This site asks a binder to solve two chemical problems at once: satisfy the backbone hydrogen bonds of an exposed strand, and cover a neighbouring hydrophobic helical face rimmed by lysines and asparagines. The target is a segment of durum wheat tryptophan synthase.

Target sequence: MLTEVIPELSCPIVLFTYYNPILKNGVRNFMAKIKQAGVHGLVVPDLPLEETTLLRSEATMHNIELVLK

Starting binder: MREIRRLMRRIMRAMMRFADGEDIEEALDEIVRLVQRLRRAIARSGLSNRERRRIQRDHEREARREQGPEPKHYVAILPNPGANNN

The binder pairs residues 74–78 with target Pro12–Phe16, while its first two helices cover target Pro21, Phe30 and Ala37. All structures and binding effects here are computed rather than measured. Each variant is made from the template, the best design so far, and residues belong to the binder unless marked as the target's.

## Variant 1

I24V/E25Q/R39H/L78F in the binder: predicted to be on par with the template, which stays. Val24 largely withdraws from target Lys24 and Asn25, while His39 and Asn80 gain hydrogen bonds to the backbone of target Gly38 and Ser10, respectively. Phe78 keeps leucine's contacts. Gains and losses may cancel.

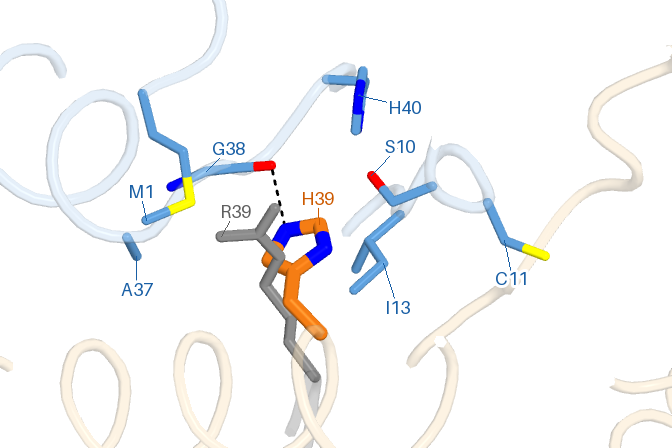
R39H near target Ile13 and Gly38, with the old side chain gray, the new one orange and target residues blue. Here and below, any dashes link polar atoms that lie close in one sampled model; the text counts only contacts that most of the models share.

## Variant 2

The L28Q/I77M edits compromise predicted affinity. In helix 2, Gln28 trades leucine's contact with target Phe30 for hydrogen bonds to target Asn25 and Asn29, probably poor compensation for uncovering an aromatic ring. Met77 reaches target Cys11, but its effect cannot be separated.

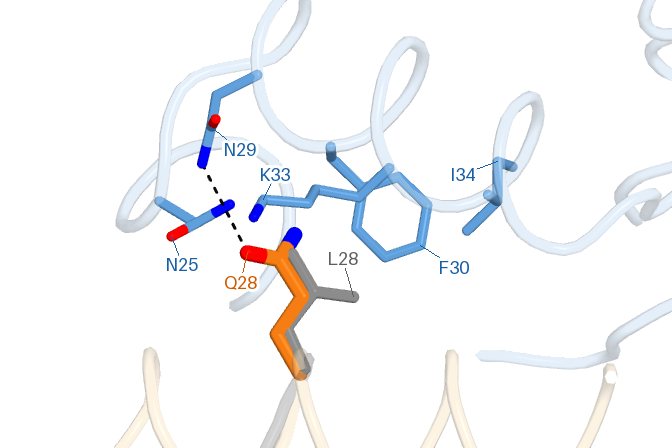
L28Q among target Asn25, Asn29, Phe30 and Lys33.

## Variant 3

For L28D/R39I, the computed verdict on binding is strongly unfavorable. Asp28 leaves target Phe30 and forms a salt bridge with target Lys33, while Asp29 loses its own. Ile39 retains arginine's packing partners, so I suspect the carboxylate beside a hydrophobic patch.

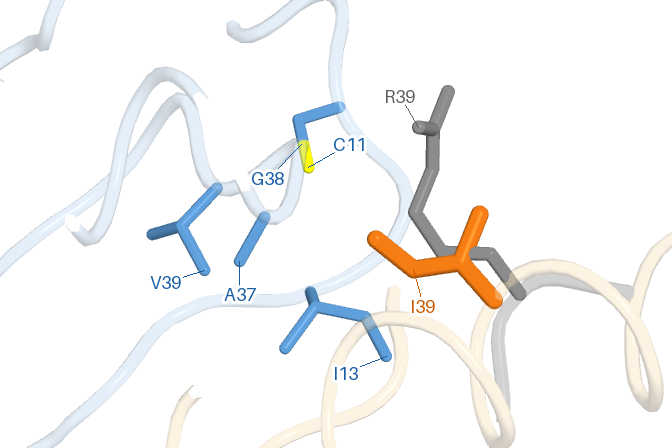
R39I beside target Ile13 and Gly38.

## Variant 4

Under R39M/L78F, modelled affinity moves downward. Met39 still lies against target Ile13 and Gly38, and Phe78 against target Pro12 and Val14. Val75 loses target Leu15, but the contacts offer no clear explanation.

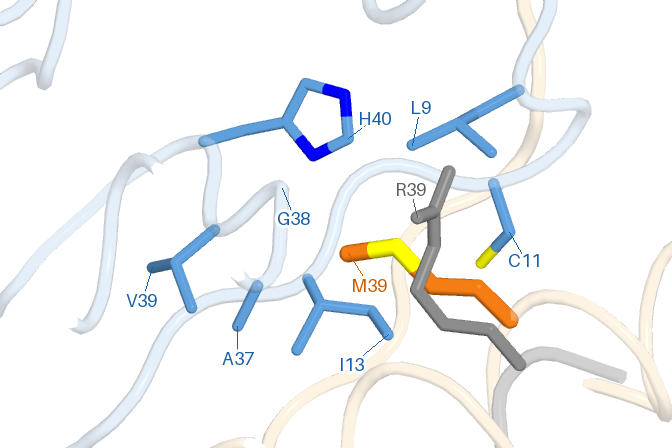
R39M near target Cys11, Ile13 and Gly38.

## Variant 5

With K72P/I77L, predicted affinity improves, and this becomes the template. Pro72, in the loop before the strand, keeps lysine's contact with target Tyr18 and adds a backbone hydrogen bond to target Thr17. Its ring may hold the loop in a shape suited to pairing. Leu77 only grazes the target, as isoleucine did. Val75 again loses target Leu15, so that loss need not be decisive.

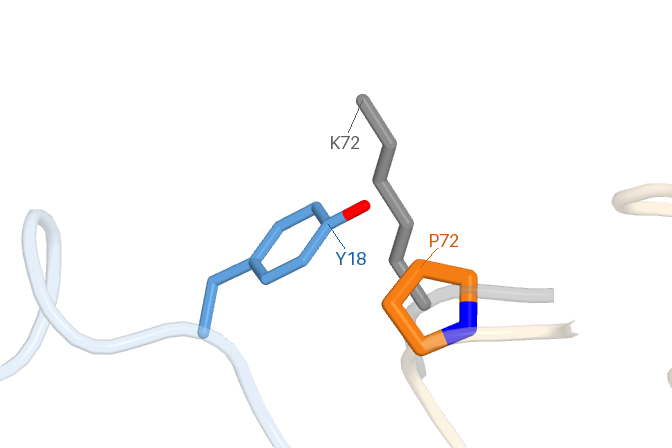
K72P beside target Tyr18.

## Variant 6

The M15I/A43R/Y74R/N80Y variant is expected to bind more avidly than the template, and all four edits carry forward. In the loop after the strand, Tyr80 keeps asparagine's hydrogen bond to the target Leu9 backbone and now packs against that residue too, plausibly through its larger surface. Position 15 switches from target Leu15 to Thr17, and Val75 regains target Leu15. Arg74 preserves the pairing with target Phe16, while Arg43 makes no lasting contact. No single edit can take the credit.

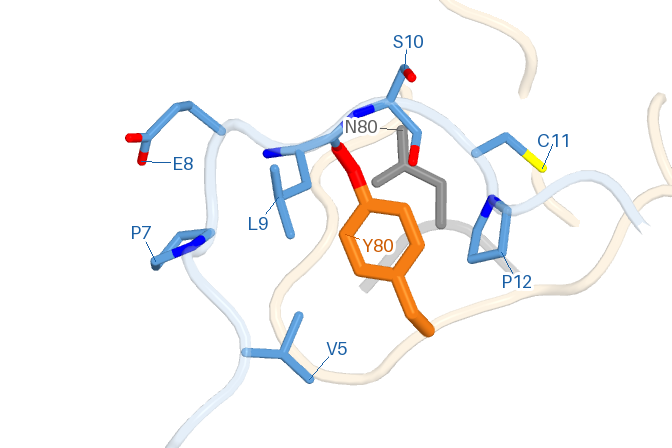
N80Y near target Leu9, Ser10 and Cys11, with the old binder superimposed on the new pose.

## Variant 7

H73F/R74Y in the binder: predicted to bind more poorly than the template. Phe73 still covers target Thr17 and Tyr18, but its ring cannot supply histidine's hydrogen bond to the threonine, a plausible cost. Tyr74 has the same partners as arginine.

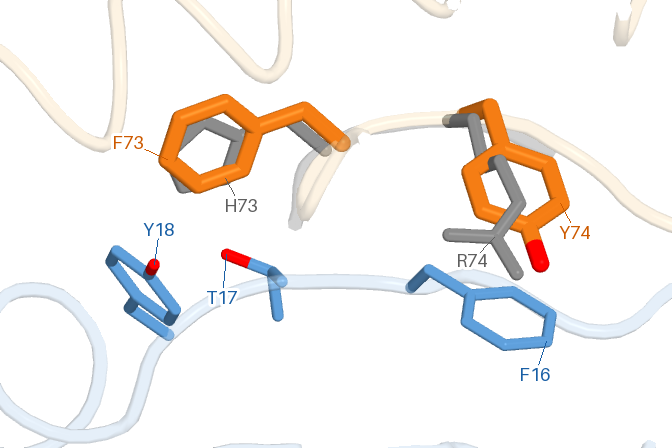
H73F/R74Y along target Phe16, Thr17 and Tyr18.

## Variant 8

The I11N/R52H/L77F/L78G edits severely compromise predicted affinity. Gly78 gives up both the packing against target Pro12 and Val14 and the backbone bond to that proline. Phe77 makes no stable contact, and the pose shifts. Glycine's flexibility may fray the strand end, although Asn11 could also unsettle helix 1.

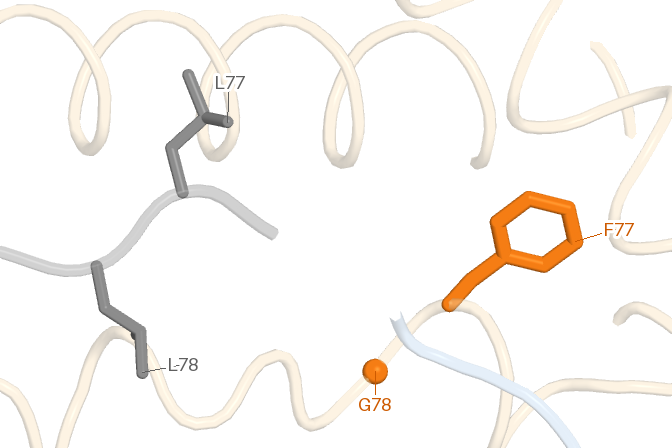
L77F/L78G, with the old binder superimposed on the new pose.

## Variant 9

For R39V/A76V, the computed call on binding is unfavorable. The short Val39 loses arginine's hydrogen bond to target Ser10 and most of its packing. Val76 stays paired and reaches target Phe16, but His73 and Gln36 lose their hydrogen bonds to the target. These losses seem to outweigh the added packing.

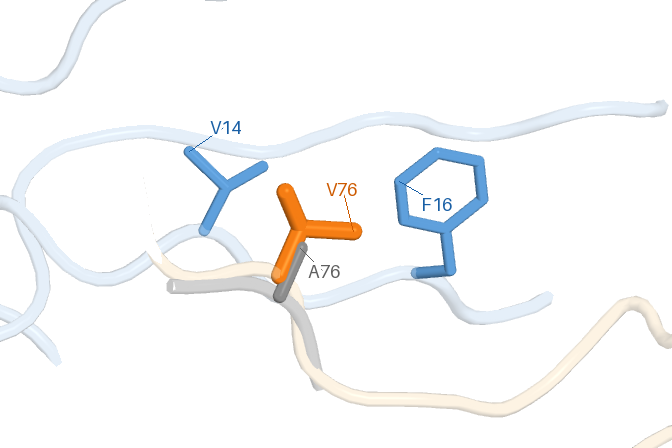
A76V beside target Val14 and Phe16.

## Variant 10

Under A19F/D29E/A76G/L77F, modelled affinity falls. Phe19 gains packing against target Tyr18 and Pro21, Phe77 reaches target Cys11, and Glu29 preserves the salt bridge. However, the His73 and Gln36 hydrogen bonds disappear again, and Gly76, though still paired, may loosen the strand.

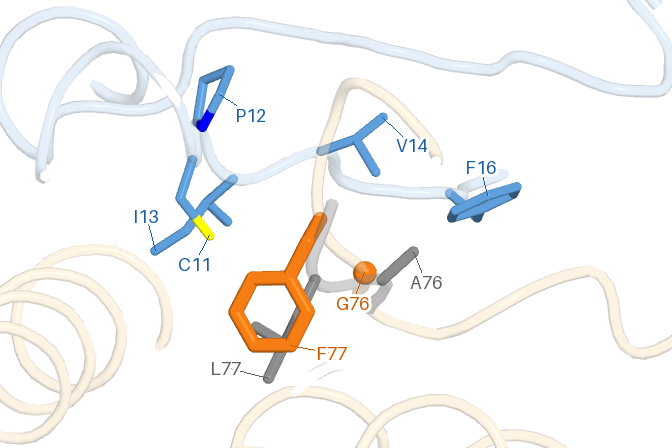
A76G/L77F along target Cys11–Val14 and Phe16.

## Variant 11

With A19I/A76P/P79V/Y80H, predicted affinity worsens sharply. Pro76 has no amide hydrogen and loses the backbone bond to target Val14, probably breaking the pairing at its centre. His80 also abandons target Leu9–Cys11 for target Pro12.

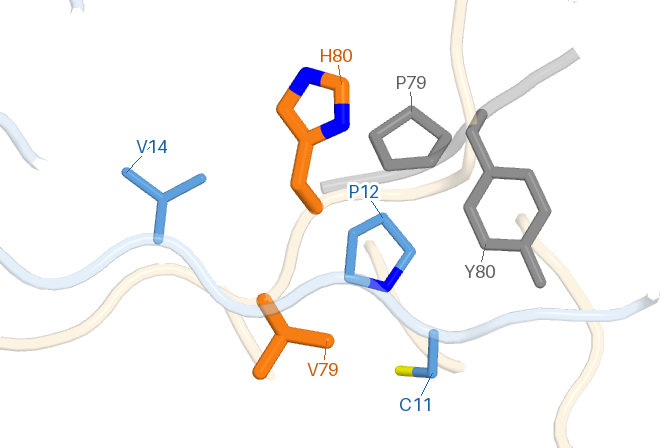
P79V/Y80H near target Cys11, Pro12 and Val14, with the old binder superimposed on the new pose.

## Variant 12

The I24G/R74Y variant is expected to bind less avidly than the template. Gly24 has no side chain to cover target Pro21 and Lys24. Tyr74 stays paired, but nearby Pro72 releases target Thr17 and Tyr18 as Pro71 engages the latter. Either the lost packing or the rearranged loop could be responsible.

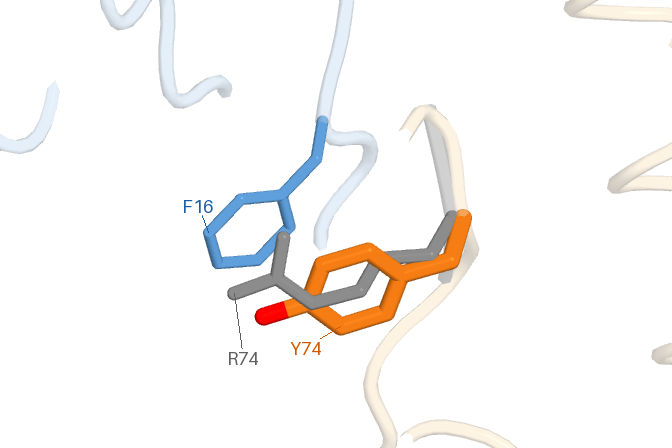
R74Y beside target Phe16.

## Variant 13

H73A/R74Y/L77I/Y80N in the binder: predicted to be weaker than the template. Ala73 loses the hydrogen bond to target Thr17, and Asn80 lets go of target Leu9–Cys11. Ile77 gains packing against target Ile13, apparently too little to offset losses on both sides of the strand.

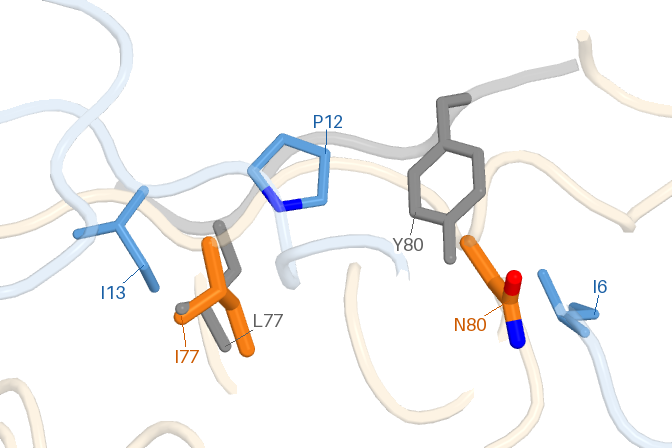
L77I/Y80N near target Ile6, Pro12 and Ile13, with the old binder superimposed on the new pose.

## Variant 14

The Q36R/R52L/R74Y/L77I edits greatly reduce predicted affinity. Their own contacts change little. Elsewhere, Leu38 loses target Ile13 and Pro72 loses its bond to target Thr17, but the size of the drop remains unexplained.

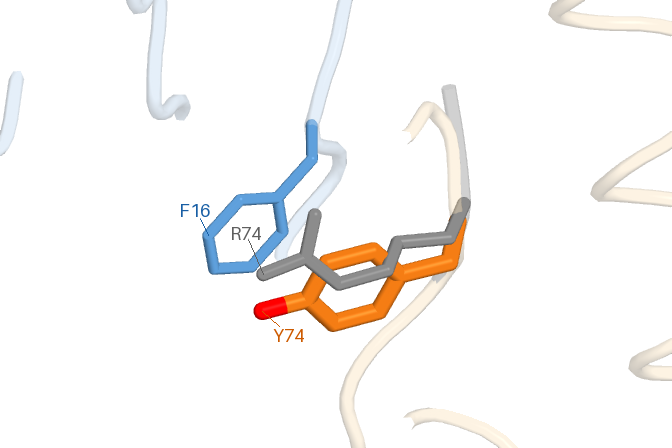
R74Y next to target Phe16.

## Variant 15

For F18P/I24S/R39F/R52K, the computed verdict on binding is strongly unfavorable. No reliable pose emerges, so the new contacts are unknown. Phe18 had covered target Pro21, Ile22, Asn25 and Phe30. Proline removes that aromatic surface and probably distorts helix 1, though the other edits may contribute.

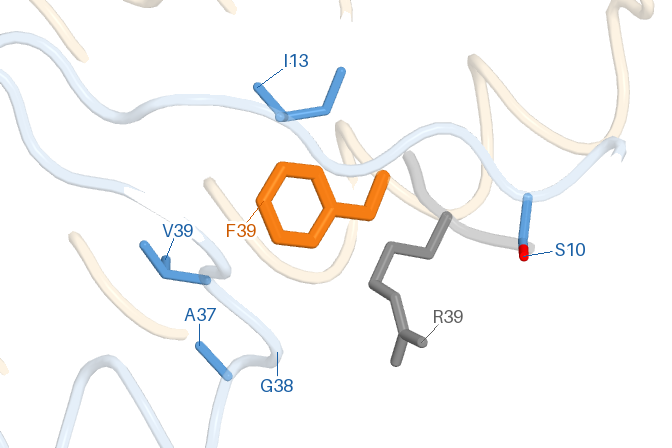
R39F with target Ser10, Ile13 and Gly38.

## Variant 16

Under I15K/F18Y/V35L/L78E, modelled affinity drops steeply, and again the binder cannot be placed with confidence. Ile15, Phe18, Val35 and Leu78 all presented nonpolar surfaces to the target. Burying two charges and a hydroxyl there would probably be costly, and Leu35 may crowd target Ala37.

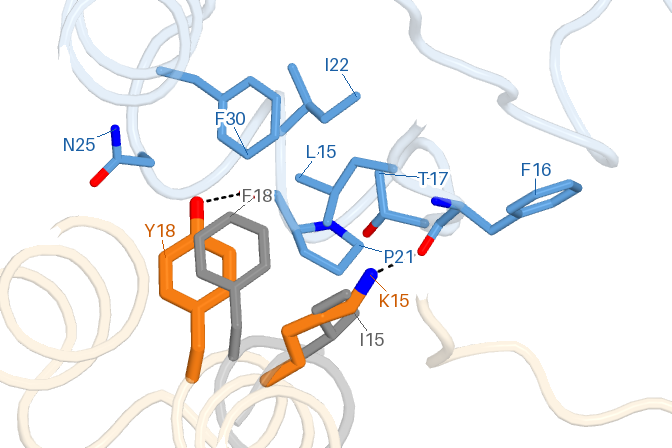
I15K/F18Y with target Leu15, Thr17, Pro21 and Phe30.

## What the target wants

The best design is variant 6, which carries M15I/A43R/K72P/Y74R/I77L/N80Y relative to the start. It is predicted to bind far better than the starting binder, through a confidently modelled interface.

Final binder: MREIRRLMRRIMRAIMRFADGEDIEEALDEIVRLVQRLRRAIRRSGLSNRERRRIQRDHEREARREQGPEPPHRVALLPYPGANNN

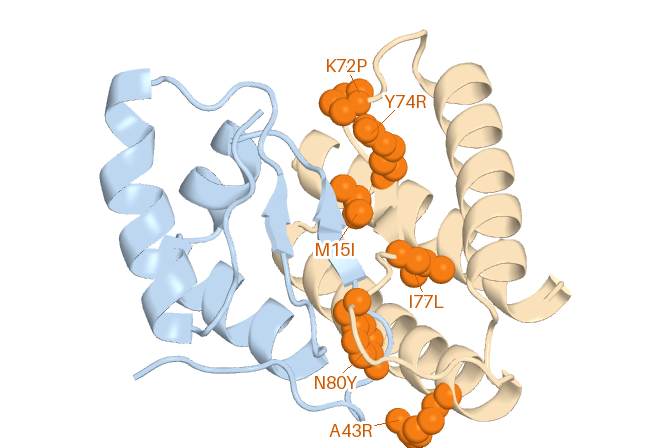
The final complex, with the target pale blue, the binder pale orange and side chains that differ from the start as orange spheres.

The predictions favor unbroken backbone pairing from Pro72, Arg74, Ala76 and Leu78 to target Thr17, Phe16, Val14 and Pro12. Around it, they favor a rigid residue at 72, a hydrogen-bonding ring at 73, alanine at 76, a substantial hydrophobe at 78 and tyrosine at 80. Every return from arginine to tyrosine at 74 fares worse, though always alongside other edits.

On the helices, they favor nonpolar side chains at 15, 18, 24, 28, 32 and 35, with Phe18 and Leu28 covering target Phe30. At the rim, an acid at 29 meets target Lys33, and position 39 seems to prefer a side chain that can both pack and hydrogen bond.

They disfavor charged or polar groups on the hydrophobic patches, glycine in place of packing side chains, and proline within helix 1 or the paired strand. Because every variant combines edits, each of these preferences remains an inference.